# Fitting a minibinder to a methionine-rich surface

The site on the pyridine nucleotide-disulfide oxidoreductase of a Thermoplasmata archaeon posed a problem of shape. Much of it was lined with methionines, branched aliphatic residues and aromatic rings, with charged groups scattered among them. Such nonpolar side chains offer few directional bonds, so a binder had to cover them closely while accommodating the charges.

Target sequence: MVVEKKEAISIIVYDNHFDKLMMPMIVAQGALAMGWEVNIFYTFFGLQGLMRKRNPKLPGMFRFFTGMIQKKMAKQKVMSYKEFMRSNIEMGAHIWACNMSMEMMGWKKKDMFEGVKVAGVAKYLDMSADASINLAFG

Starting binder, 70 residues: MEEVRKLIEEAKKEAPEDDEEVKKALKIAKVIFKKFKKHPDDPDAQEILEYVAEAAGVILFLIKKKKEKN

All structures and outcomes here were computed by a structure prediction model, and none was tested experimentally. Each mutant carried swaps in the binder and was compared with the incumbent, the best design up to that point.

## 1. Val22Thr

Val22Thr lowered predicted affinity. In binder helix 2, the valine had grazed target Gly30, Ala33 and Met34. Threonine has a similar shape, but its hydroxyl may have suited these nonpolar neighbors poorly. The mutant could not be placed reliably.

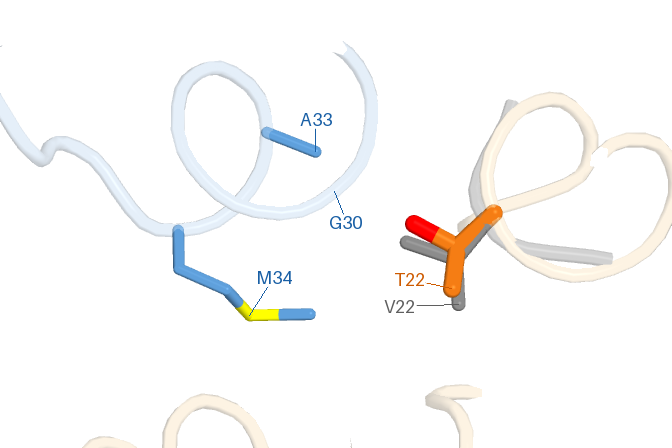
Val22Thr near target Gly30, Ala33 and Met34, with the old side chain gray, the new one orange and target residues blue. Dashes in these pictures mark polar contacts in a single prediction; the discussion ignores those that don't recur across predictions.

## 2. Ile59Ala

The Ile59Ala mutant was predicted to bind far worse. The isoleucine, in helix 3, had rested against target Ile26. Removing three carbons plausibly weakened that hydrophobic contact, although the resulting pose was uncertain.

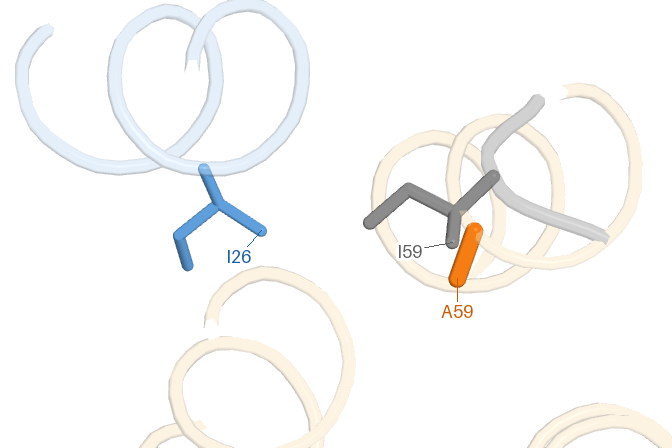
Ile59Ala beside target Ile26, laid onto the earlier design's pose.

## 3. Val31Ser

With Val31Ser, predicted affinity fell sharply. From helix 2, valine had leaned on target Lys72, whose long hydrocarbon stem can serve as a packing surface. Small, polar serine probably covered it poorly, and no dependable pose emerged.

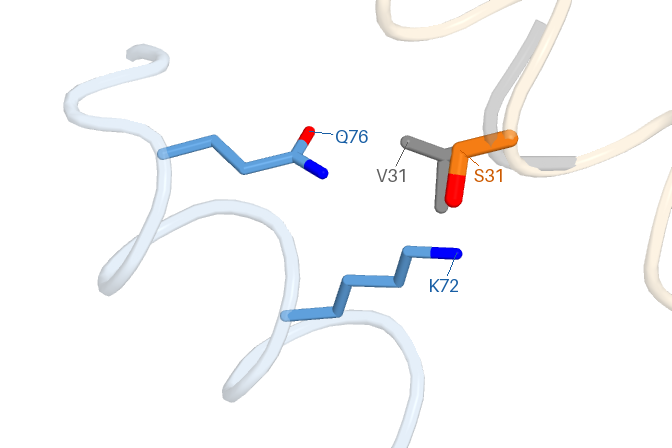
Val31Ser with target Lys72 and Gln76.

## 4. Asp44Asn

Asp44Asn gave lower predicted affinity and an uncertain placement. The aspartate had touched target Pro59 and Phe62, which did not explain why its charge should matter. Lying early in helix 3, it may have stabilized the helix's positively polarized end.

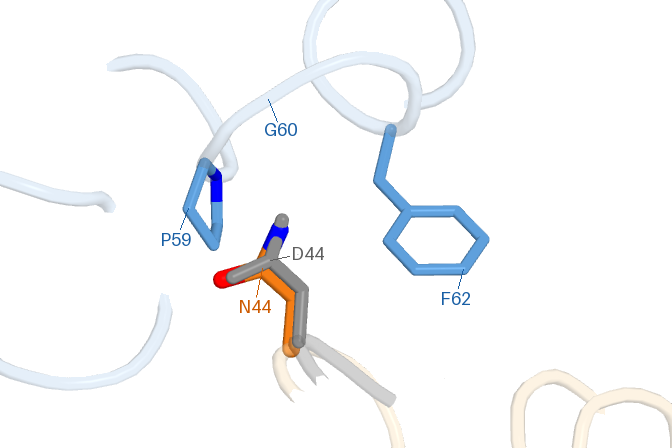
Asp44Asn with target Pro59, Gly60 and Phe62.

## 5. Val22Thr, Lys24Glu and Phe61His

Together, Val22Thr, Lys24Glu and Phe61His were predicted to bind much worse. Binder Lys24 had only brushed target Val78, whereas binder Phe61 had lain against target Ile133, a poorer partner for polar histidine. Val22Thr was already unfavorable alone, and without a trustworthy pose the further loss could not be apportioned.

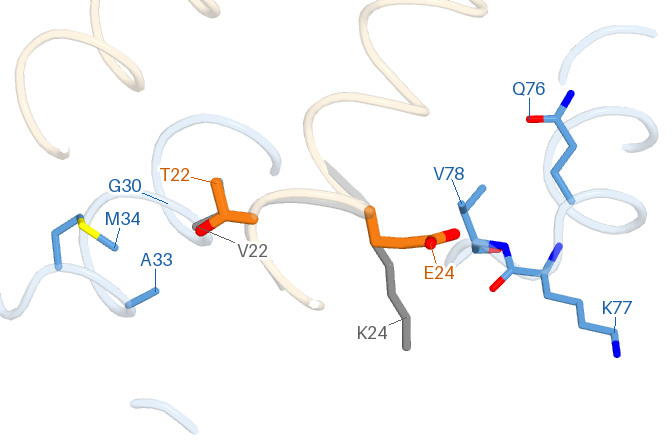
Val22Thr and Lys24Glu, laid onto the earlier pose, with target Gly30, Ala33, Met34 and Gln76 to Val78.

## 6. Asp19Leu and Val31Ile

Asp19Leu with Val31Ile raised predicted affinity greatly, and this mutant became the incumbent. In a binder loop, Leu19 settled against target Met34, which aspartate had scarcely reached. Binder Ile31 kept target Lys72 and added Met73 and Gln76. Either swap, or both, may have helped by burying more nonpolar surface, even though binder Lys27 lost its hydrogen bond to the target Gln76 backbone.

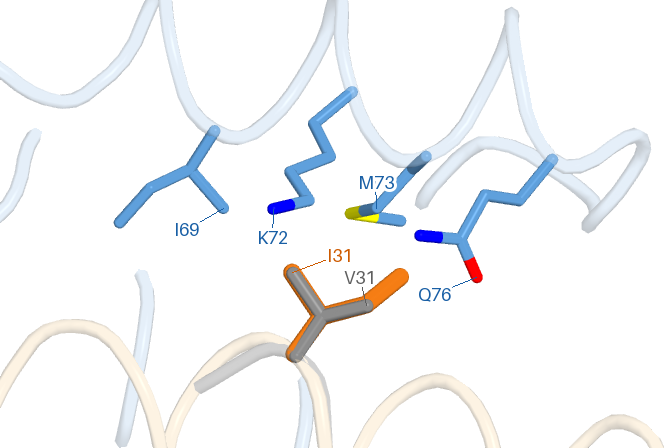
Val31Ile with target Ile69, Lys72, Met73 and Gln76.

## 7. Ile28Lys and Lys35Val

Predicted affinity was far lower for Ile28Lys with Lys35Val, both in helix 2. Binder Lys28 retained contacts with target Met22, Ile26, Met73, Val78 and Phe84 and added a hydrogen bond to the Met79 backbone. That bond may not have repaid the cost of putting a charge in a greasy pocket. Binder Val35 kept target Ile69 but lost Phe65.

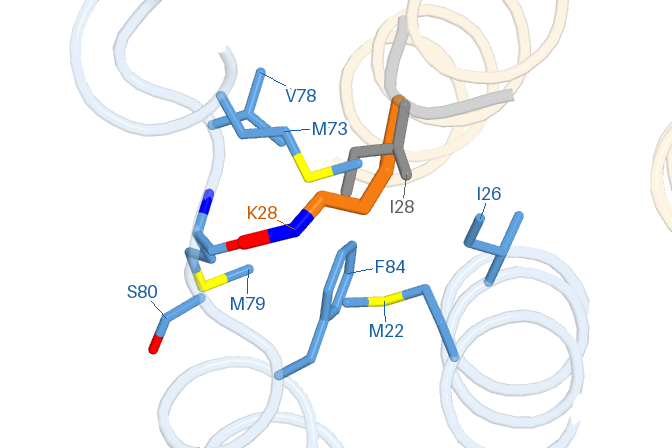
Ile28Lys among target Met22, Ile26, Met73, Val78, Met79, Ser80 and Phe84.

## 8. Ala29Val, Asp42His and Lys65Leu

The combination of Ala29Val, Asp42His and Lys65Leu was predicted to bind far worse. The original residues had met target Ile26 (lightly), Phe62 and Trp36, respectively. Valine might have crowded a tight space, but the pose was too uncertain to identify a cause.

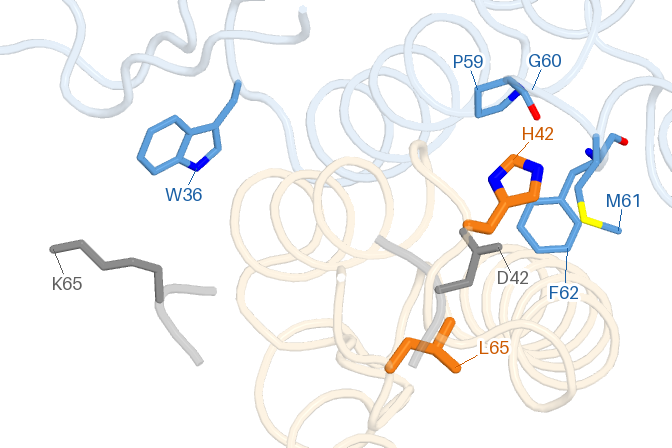
Lys65Leu and Asp42His, laid onto the earlier pose, with target Trp36 and Pro59 to Phe62.

## 9. Glu54Asp and Ile59His

Glu54Asp and Ile59His brought a steep drop in predicted affinity, with no reliable placement. The first shortened a side chain that had lain on target Leu135; the second put a polar ring where isoleucine had met target Ile26. As with alanine, losing aliphatic bulk at binder position 59 was a plausible cause.

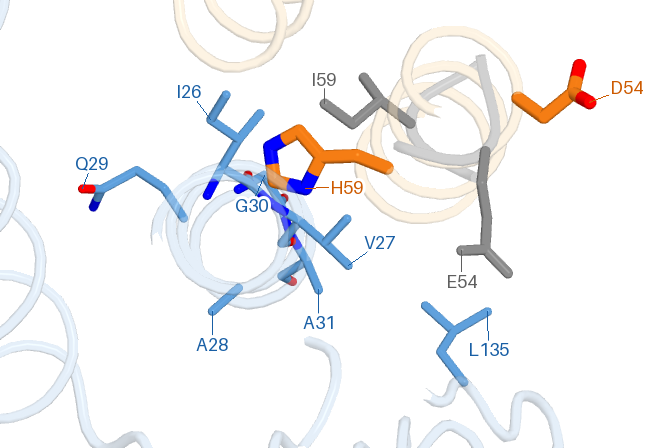
Glu54Asp and Ile59His, laid onto the earlier pose, with target Ile26 to Ala31 and Leu135.

## 10. Glu21His and Asp44Phe

For Glu21His with Asp44Phe, predicted affinity was much lower. Binder Glu21 had touched target Gln29. Phenylalanine might seem a natural partner for target Pro59 and Phe62, yet the model again found no convincing pose without binder Asp44, consistent with a structural role for the aspartate.

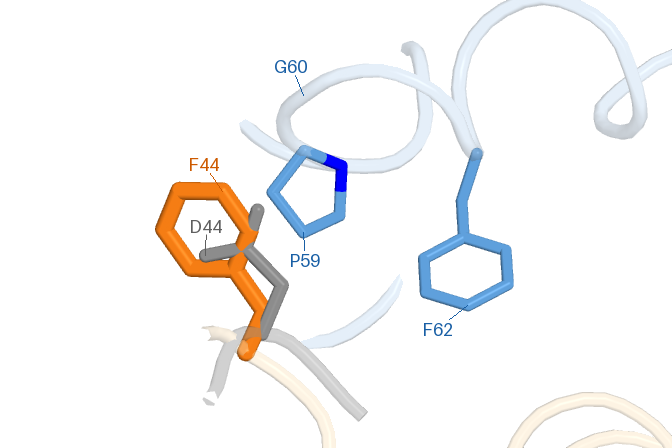
Asp44Phe with target Pro59, Gly60 and Phe62.

## 11. Ile28Thr

The Ile28Thr mutant was predicted to bind better and became the incumbent. Threonine kept target Ile26 and Phe84 while giving up Met22, Met73 and Val78. Meanwhile, binder Ile31 reached target Val78, binder Glu21 reached target Met91, and the Lys27 hydrogen bond returned, though binder Leu19 left target Met34. A smaller, uncharged residue may have let helix 2 seat more comfortably.

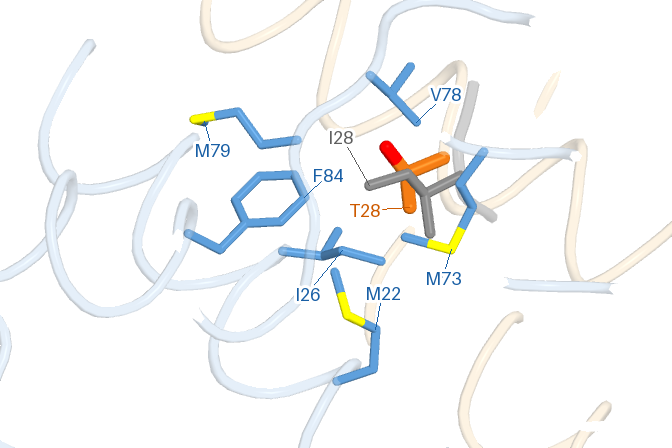
Ile28Thr among target Met22, Ile26, Met73, Val78, Met79 and Phe84.

## 12. Lys35Ile, Tyr51Asp and Leu62Met

Lys35Ile, Tyr51Asp and Leu62Met together gave higher predicted affinity, and all three were carried forward. Binder Asp51 traded tyrosine's hydrogen bond to the target Gly138 backbone for a salt bridge with target Lys20, despite approaching the like charge of target Asp19. Binder Met62 preserved leucine's contacts with target Ala31, Met34 and Trp36, while binder Ile35 kept target Ile69 and lost Phe65. The salt bridge or methionine's flexibility may have helped, but no swap was tested alone.

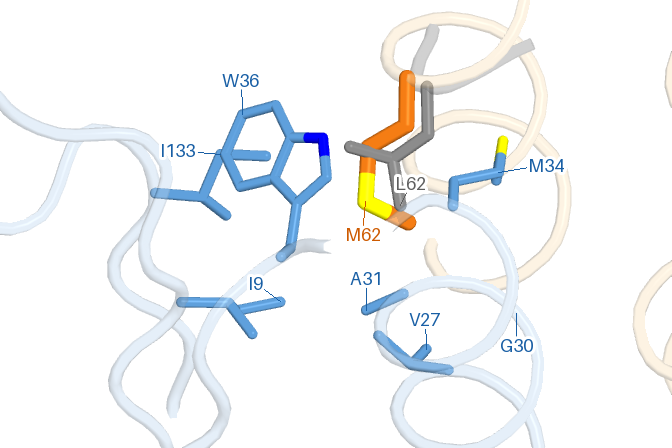
Leu62Met among target Ile9, Val27, Gly30, Ala31, Met34, Trp36 and Ile133.

## 13. Glu21Asp, Ala45Leu and Glu47Asp

With Glu21Asp, Ala45Leu and Glu47Asp, the binder was predicted to bind far worse. Its shortened Asp21 only skimmed target Gln29, Ala33 and Met91. Its Asp47 kept the salt bridge to target Lys20 but sat near target Asp19. Binder Leu45 still touched target Phe62, but binder Phe36, His39 and Asp44 no longer did, suggesting that leucine had wedged them away.

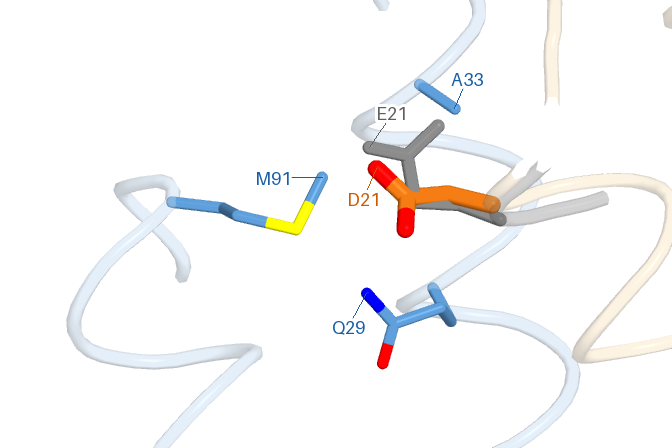
Glu21Asp with target Gln29, Ala33 and Met91.

## 14. Glu21Leu, Ile31Tyr and Lys66Val

Predicted affinity declined with Glu21Leu, Ile31Tyr and Lys66Val. Binder Leu21 kept target Met91 but lost Gln29 and Ala33. Binder Tyr31 exchanged target Val78 for Lys72 and Met73, and binder Val66 stayed on target Met34. The ring may have been too bulky, though the contacts singled out no swap.

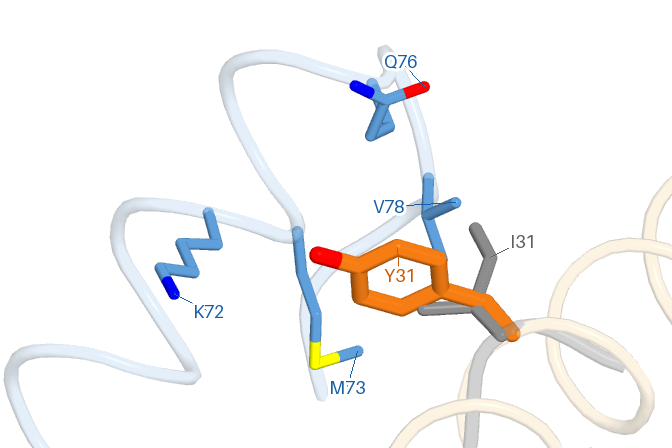
Ile31Tyr with target Lys72, Met73, Gln76 and Val78.

## 15. Asp18Glu

Asp18Glu left predicted affinity essentially unchanged, and the incumbent stayed. Neither acid made lasting contact with the target from this loop position, so the extra methylene probably mattered little.

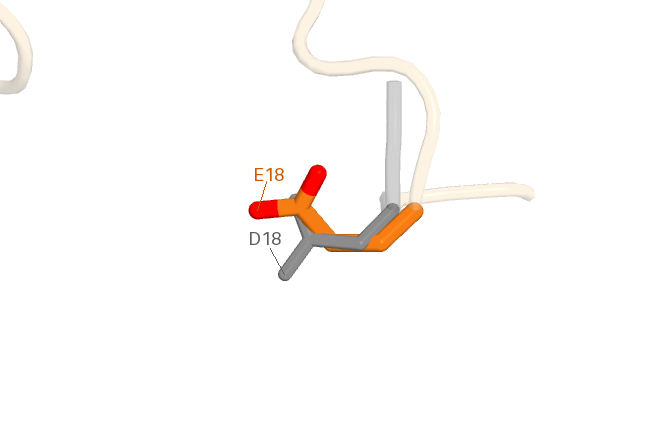
Asp18Glu, with no target residue close enough to be drawn.

## 16. Ala25Met and Asp42Ala

The mutant carrying Ala25Met and Asp42Ala was predicted to bind worse. Binder Met25 reached beyond target Ile26 to Gln29 and Phe84, but binder Glu21 lost its hold on target Gln29, Ala33 and Met91, perhaps displaced by the longer side chain. Binder Ala42 still touched target Phe62, although losing the aspartate could have unsettled its loop.

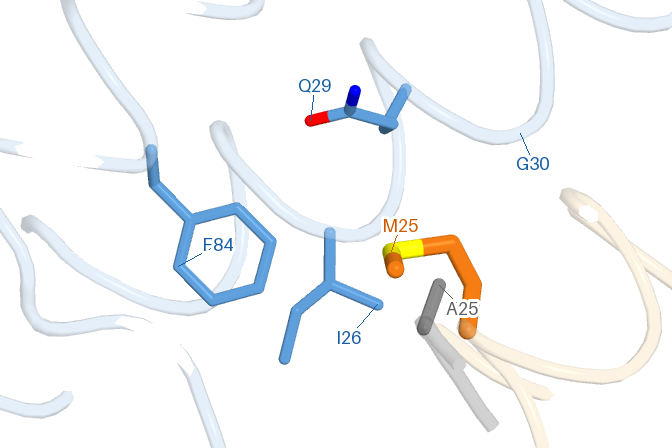
Ala25Met with target Ile26, Gln29, Gly30 and Phe84.

## 17. Arg5Lys, Lys12Leu and Glu54Lys

Arg5Lys, Lys12Leu and Glu54Lys made little difference to predicted affinity and were not kept. The first two lay in helix 1, without steady target contacts. Binder Lys54 kept target Leu135, added Phe137 and hydrogen-bonded to the Ala136 backbone. Reach may have mattered more than charge here.

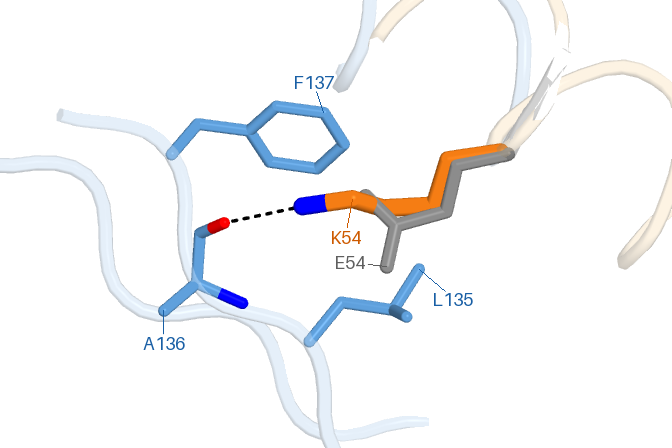
Glu54Lys with target Leu135, Ala136 and Phe137.

## What the predictions favored

The best design was mutant 12, which carried Asp19Leu, Ile28Thr, Val31Ile, Lys35Ile, Tyr51Asp and Leu62Met. It was predicted to bind far better than the starting binder, with a confidently modelled interface.

Final sequence: MEEVRKLIEEAKKEAPEDLEEVKKALKTAKIIFKIFKKHPDDPDAQEILEDVAEAAGVILFMIKKKKEKN

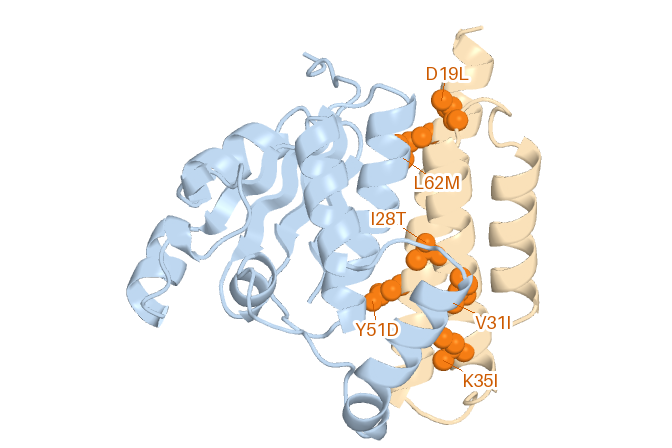
The final complex, with the target pale blue, the binder pale orange and side chains that differ from the start as orange spheres.

The predictions favored closely fitted nonpolar side chains on helices 2 and 3: binder Ile59 against target Ile26 and Val27, Ile31 against target Gln76 and Val78, and compact Thr28 against target Ile26 and Phe84. Binder Val22 and Asp44 were each preferred to a near lookalike. With less direct evidence, the predictions also supported binder Met62 beside target Met34 and Trp36, Phe36 and Ile35 over target Ile69, and acids at positions 47 and 51 facing target Lys20.

They argued against small or polar residues at binder positions 31 and 59. More tentatively, since these swaps came in groups, they disfavored a charge at 28, added bulk at 25 or 45, and replacing Glu21. Throughout, additional contacts counted for less than side chains that suited the available space.